# Side-chain substitutions in a minibinder against an SRPBCC family protein

The target, an SRPBCC family protein: MKYTCEITIDLPRDRMVAILDNPENMKHWQRGLESYKQISGQPRQEGAQMELAYQMGKRHLVMVETLIKYNPPHELHTTYDTKGVHNIQKNYFKEVDANTSKWISESEFQFSSFGMKLMGWLMPGAFRKQSQKYLEDFKRFAETGESVAGQ

The starting design, an 85-residue minibinder: SDNITEEELADITAFFAFKAGLTPEEYKKDIKKFKLALKKEHTENEYRELRKVLKAFKEVTKNKEFKKEFQKMIKQAEKKLKELQ

Computed backbone of the complex, before any changes:
Amino acid sequence: MKYTCEITIDLPRDRMVAILDNPENMKHWQRGLESYKQISGQPRQEGAQMELAYQMGKRHLVMVETLIKYNPPHELHTTYDTKGVHNIQKNYFKEVDANTSKWISESEFQFSSFGMKLMGWLMPGAFRKQSQKYLEDFKRFAETGESVAGQ
Amino acid sequence: SDNITEEELADITAFFAFKAGLTPEEYKKDIKKFKLALKKEHTENEYRELRKVLKAFKEVTKNKEFKKEFQKMIKQAEKKLKELQ
Repeated sequence: MKYTCEITIDLPRDRMVAILDNPENMKHWQRGLESYKQISGQPRQEGAQMELAYQMGKRHLVMVETLIKYNPPHELHTTYDTKGVHNIQKNYFKEVDANTSKWISESEFQFSSFGMKLMGWLMPGAFRKQSQKYLEDFKRFAETGESVAGQ
Repeated sequence: SDNITEEELADITAFFAFKAGLTPEEYKKDIKKFKLALKKEHTENEYRELRKVLKAFKEVTKNKEFKKEFQKMIKQAEKKLKELQ
């Protein structure tokens, strides 16, 4: 399952990417993020891995983020792995003008279970809308400082 | 194995549905696809997998209207399973 989302952010590209590339900021635009920690390699090193923990009501989900391509300010690519899900996230950053940037987010989900494959086929809109929500929450944080932390 | 448990489906579904904060309107189109899929002819195993997915969505949605819709669809799948057995 593949899709692309994009958003225009009223910041210079270098500033937008610097905000995005700071893991302390993730809680401000990723709803439910509880903690993160480096578990392999070093930050900003290709092949490095970070563990992300999310709380969703009474449920918890842990993901492993792997850094695949580190080329700021042009692109940043990661994978995310959790229970039967492999997500490939390709991020491209374009200058629109001196004060405006575009984040192009390409996402691919690979499911290892029949039930998840069926869900992805029947309800692909939910995955795309969640990705778009992340982009919107990031835009709000990056432009105004408004945070989803504690919400 | 190829099979995901109901709890694993619920954790992953909660991650996507909870984090997005999707409105009933944003879900209605996708729910309509589930209803249409249930009306098609399926094997016994396919109905079992559909029921598993529907149960996961029912558990994780916070919207009472959607819980009722998923429960109706679960009952439809269970009726089909009984007819095939």

The site centres on a hydrophobic helical stretch of the target, including Met116, Leu118, Met119, Leu122, Met123 and Phe127. Nearby target strands contribute Tyr54, Met56, Leu61 and Met63, along with the positively charged Arg59. The binder's first helix spans both regions, while its second and third helices mainly meet the helical stretch.

All structures and binding outcomes here are computed rather than measured. Each variant builds on the best design so far, and its substitutions carry forward only if it ranks higher.

## 1. Val53 to Ser and Glu59 to Tyr

With these substitutions, the predicted interface is plausibly less stable. In the binder's third helix, Val53 rests against target Gly115 and Met119, whereas the small, polar serine only grazes the surface. Tyr59 still touches target Arg59 but cannot form glutamate's salt bridge. Either loss could be responsible.

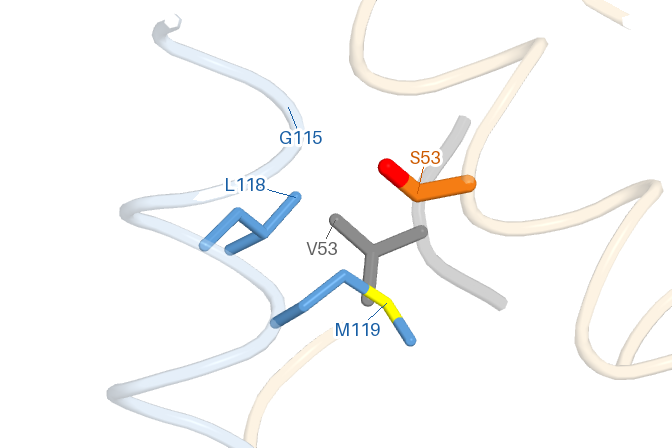
Val53 to Ser, with the old side chain in gray, the new one in orange and target Gly115, Leu118 and Met119 in blue. Dashes in these pictures mark polar contacts in a single prediction; some don't hold up in repeat predictions, and the text doesn't count them.

## 2. Asp2 to Ala

The binder bearing Ala2 is predicted to perform like the starting design. Aspartate at this loop position has no consistent partner, and alanine only brushes target Ser112.

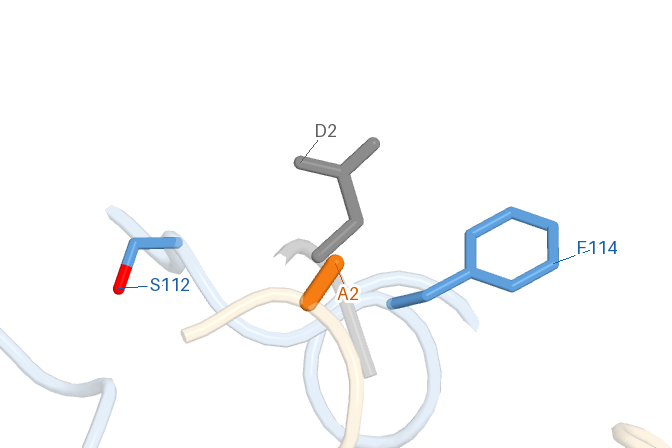
Asp2 to Ala, beside target Ser112 and Phe114.

## 3. Asp30 to Ile

The short version for Asp30 to Ile: likely better binding, as modelled. In the second helix, aspartate contacts target Met123, while isoleucine reaches Leu122 as well. A hydrocarbon side chain probably suits these nonpolar neighbours better than a charge does. Ile30 carries forward.

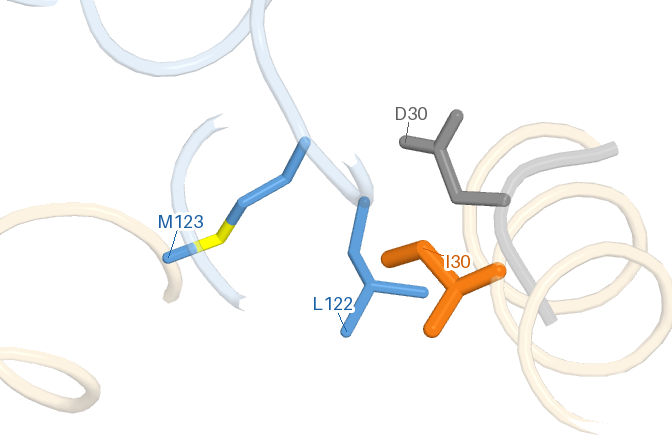
Asp30 to Ile, by target Leu122 and Met123, with the old binder overlaid on the new pose.

## 4. Ala10 to Ile and Ala20 to Glu

After these first-helix substitutions, the modelled interface is plausibly as stable as before. Ile10 leans on target Arg59, which alanine hardly reaches. Glu20 meets target Lys133 but gives up alanine's contact with target Ala126 and backbone hydrogen bond to Lys129. The gains and losses may cancel.

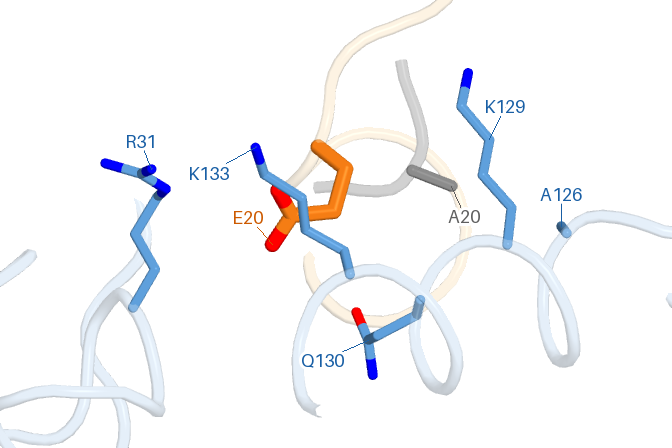
Ala20 to Glu, near target Ala126, Lys129 and Lys133.

## 5. Thr13 to Ala and Phe16 to Leu

This binder is predicted to underperform the best design so far. Position 13 touches target Met119 either way. Phe16, in the first helix, sits against target Phe109 and Phe127, and leucine trades the Phe109 contact for Met123. Lost aromatic packing may matter, but the two substitutions are not separated here.

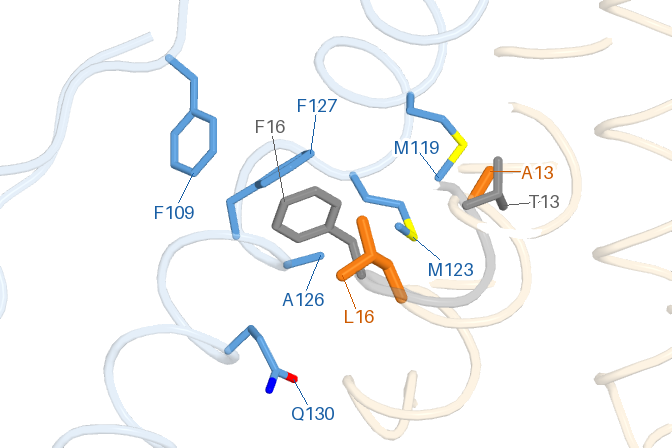
Phe16 to Leu and Thr13 to Ala, with target Phe109, Met119, Met123 and Phe127.

## 6. Asp11 to Asn

The prediction for Asp11 to Asn: likely no change in binding. The first helix loses a salt bridge to target Arg59, but the neutral amide forms hydrogen bonds with that arginine and the backbone of target His60, which may compensate.

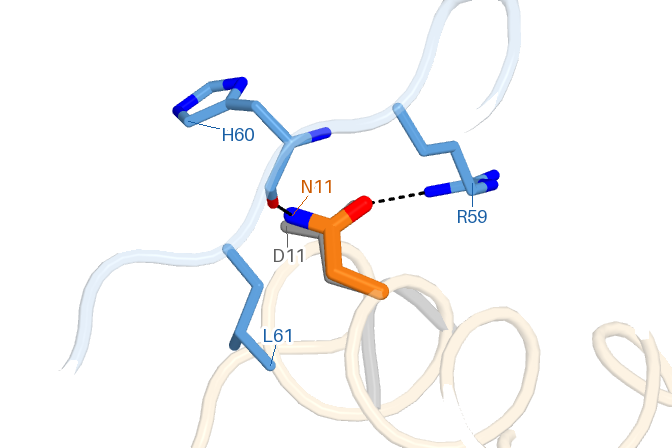
Asp11 to Asn, beside target Arg59, His60 and Leu61.

## 7. Glu8 to Gln

With Gln8, the computed interface is plausibly just as stable. The two side chains are similar in size and both lie against target Lys83, so the charge seems to add little in this design.

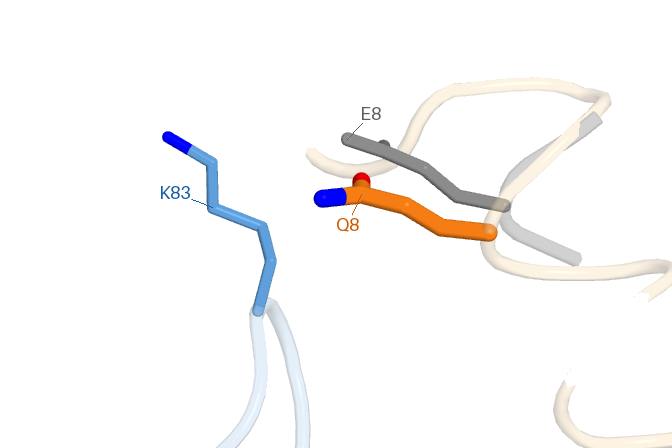
Glu8 to Gln, next to target Lys83.

## 8. Thr13 to Ala and Phe18 to Glu

The binder bearing this pair is predicted to outperform the best design so far. Ala13 preserves the contact with target Met119. Further along the first helix, Phe18 has no lasting partner, whereas Glu18 touches target Met56 and forms a salt bridge with Arg59. Meanwhile, binder Glu7 and Asp11 lose their bridges to that arginine. The new charge pairing may help, though neither substitution is tested alone. Both carry forward with Ile30.

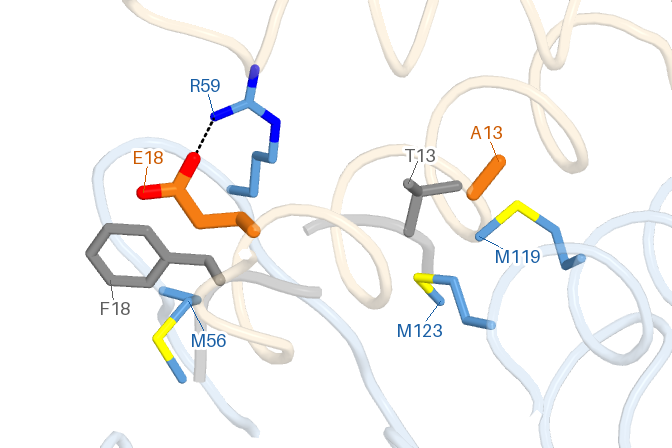
Phe18 to Glu and Thr13 to Ala, with target Met56, Arg59, Met119 and Met123.

## 9. Asp11 to Asn in the new background

In short, Asp11 to Asn now likely weakens predicted binding. Asp11 has no regular partner in this design, and asparagine again hydrogen-bonds to target Arg59 and the His60 backbone. Those gains do not explain the decline. Binder Ala14 and Phe15 lose touch with target Arg59, so the effect may depend on how neighbours share that arginine.

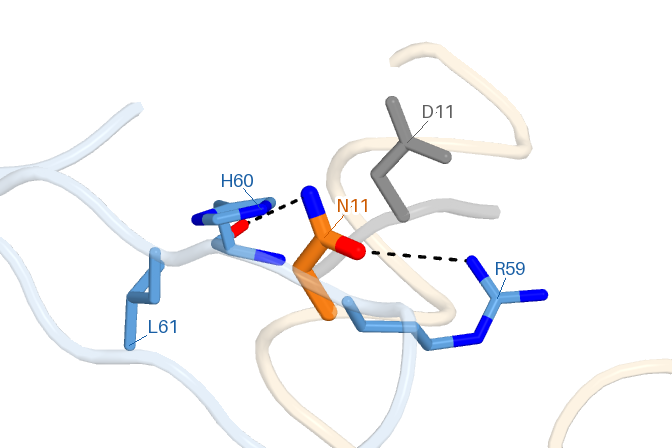
Asp11 to Asn, near target Arg59, His60 and Leu61.

## 10. Ala14 to Leu and Phe16 to Val

The predicted interface after this pair is plausibly less stable. Position 14 contacts target Arg59 either way. Val16 still meets target Phe127 but exchanges Met116 for Met123, and binder Phe15 loses target Tyr54. Valine is short and poorly suited to helices, which could unsettle this segment, though Leu14 may also contribute.

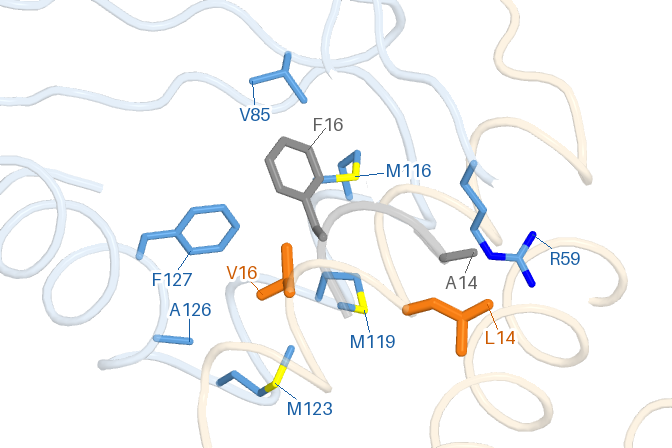
Phe16 to Val and Ala14 to Leu, with target Arg59, Met116, Met123 and Phe127.

## 11. Phe16 to Glu

The binder with Glu16 is expected to perform like the best design so far. Glutamate retains the contact with target Phe127 and loses Met116. The contacts do not explain why a charge is tolerated in such nonpolar surroundings, but the result suggests that the aromatic ring is not essential.

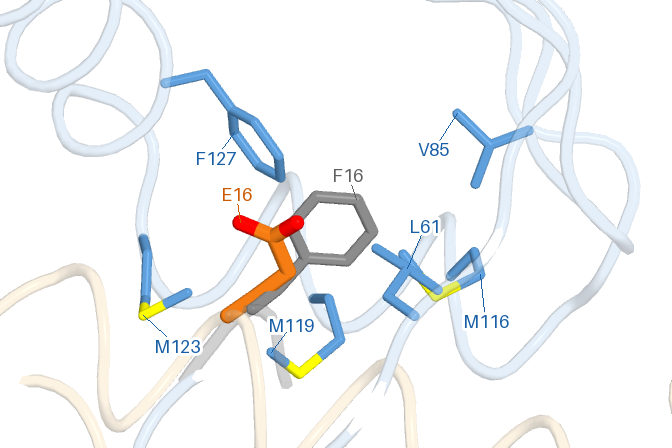
Phe16 to Glu, among target Met116, Met119, Met123 and Phe127.

## 12. Ala20 to Gly and Glu59 to Tyr

The computed verdict on this pair: likely worse binding. Ala20 rests on target Met123, while the more flexible glycine only skims Lys129. Binder Tyr59 gives up the salt bridge to target Arg59 and finds no replacement. Both substitutions remove contacts, so either could account for the drop.

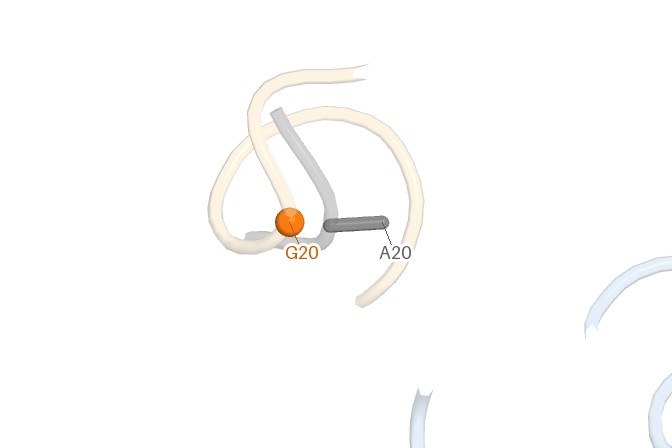
Ala20 to Gly, with the old binder overlaid on the new pose.

## 13. Lys19 to Glu and His42 to Val

These substitutions plausibly leave the modelled interface as stable as before. Glu19 stays against target Met56, loses lysine's contact with Gln130 and hydrogen bond to Tyr134, and gains a backbone hydrogen bond to Lys133. In a binder loop, Val42 loses histidine's contact with target Phe114. A restored salt bridge between binder Glu7 and target Arg59 may offset the losses.

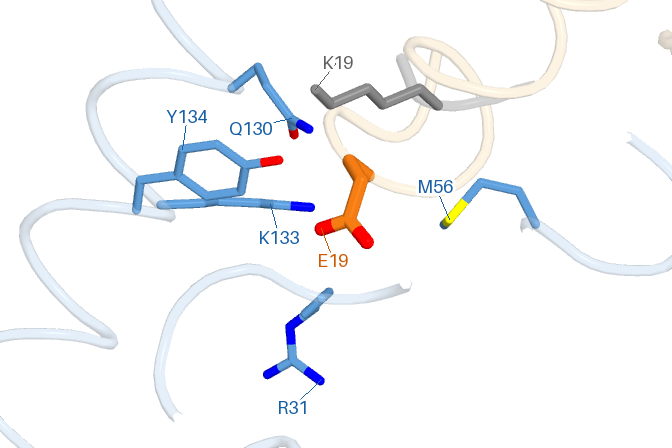
Lys19 to Glu, with target Met56, Gln130, Lys133 and Tyr134.

## 14. Leu9 to Met

The binder bearing Met9 is predicted to beat the best design so far. Leucine contacts target Gly115 and Met116, while methionine contacts Gly115 and Met119. Its longer, flexible side chain may fit this surface more comfortably. Nearby, binder Glu7 gains a salt bridge and a backbone hydrogen bond to target Arg59, suggesting that the first helix settles differently. Met9 carries forward.

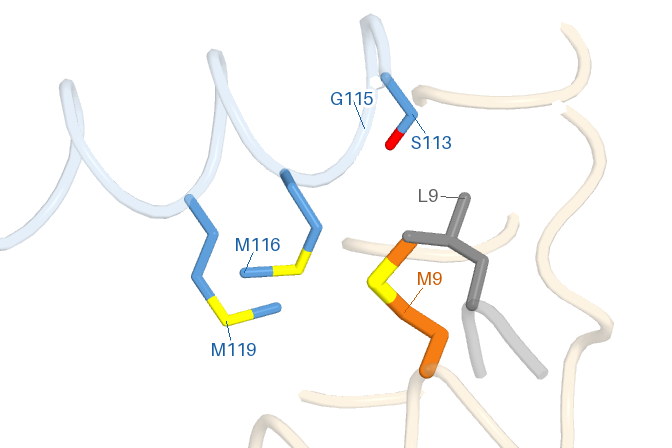
Leu9 to Met, beside target Gly115, Met116 and Met119.

## 15. Phe34 to Leu and Glu49 to Leu

The short version for these two leucines: likely far worse predicted binding. Position 34, in the second helix, still touches target Leu122, and position 49, in the third, still touches target Phe114. These unchanged partners do not explain so large a drop. Binder Glu7, Glu8 and Ala10 lose contacts with target Arg59 or Lys83, hinting at a wider shift.

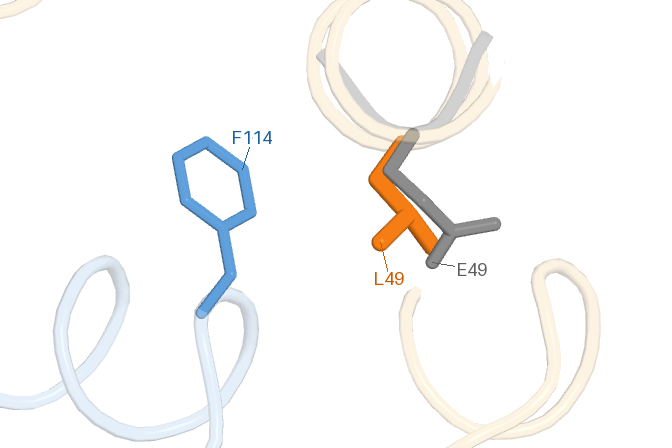
Glu49 to Leu, by target Phe114, with the old binder overlaid on the new pose.

## 16. Phe16 to Val and Leu22 to Tyr

With this pair, the predicted interface is plausibly much less stable. Val16 keeps target Phe127 and gains Met123, but loses Phe109 and Gln130. In the adjoining binder loop, Tyr22 keeps leucine's contact with target Ala126 and adds a hydrogen bond to the Met123 backbone. Binder Glu7 and Ala10 lose their interactions with target Arg59, so the combined size changes may displace the first helix.

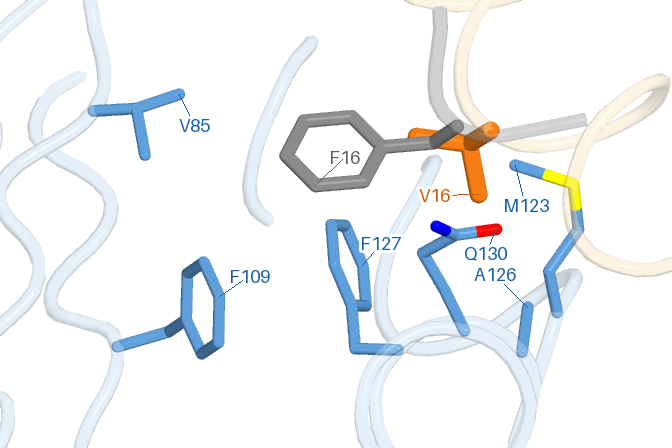
Phe16 to Val, near target Phe109, Met123, Phe127 and Gln130.

## What the predictions favor

The best design overall is variant 14, which combines Leu9 to Met, Thr13 to Ala, Phe18 to Glu and Asp30 to Ile. Its predicted binding is far better than the starting design's, and its interface is modelled with confidence.

Its sequence: SDNITEEEMADIAAFFAEKAGLTPEEYKKIIKKFKLALKKEHTENEYRELRKVLKAFKEVTKNKEFKKEFQKMIKQAEKKLKELQ

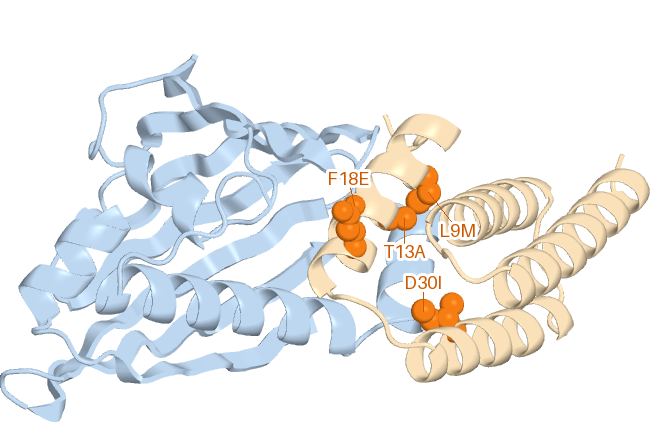
The whole final complex, with the target in pale blue, the binder in pale orange and side chains that differ from the start as orange spheres.

The predictions favor nonpolar side chains against the target's helical stretch. The clearest cases are flexible binder Met9 against target Gly115 and Met119, and binder Ile30 against target Leu122 and Met123. Binder Ile12, Phe16, Phe34, Leu50, Val53 and Phe57 extend this hydrophobic face, while Phe15 covers the target's strands.

Around target Arg59, the favored design places acidic binder residues at positions 7, 11 and 59. Binder Ala13 and Glu18 are favored as a pair, although the Glu18 salt bridge does not persist in the final model.

The predictions argue against neutralizing binder Asp11 once that pair is present, and against combining Leu34 with Leu49. Leucine or valine at binder position 16, Gly20, Ser53 and Tyr59 also call for caution, though each appears only alongside another substitution, and glutamate at 16 is tolerated. An added contact is worth keeping only when the predicted interface as a whole benefits.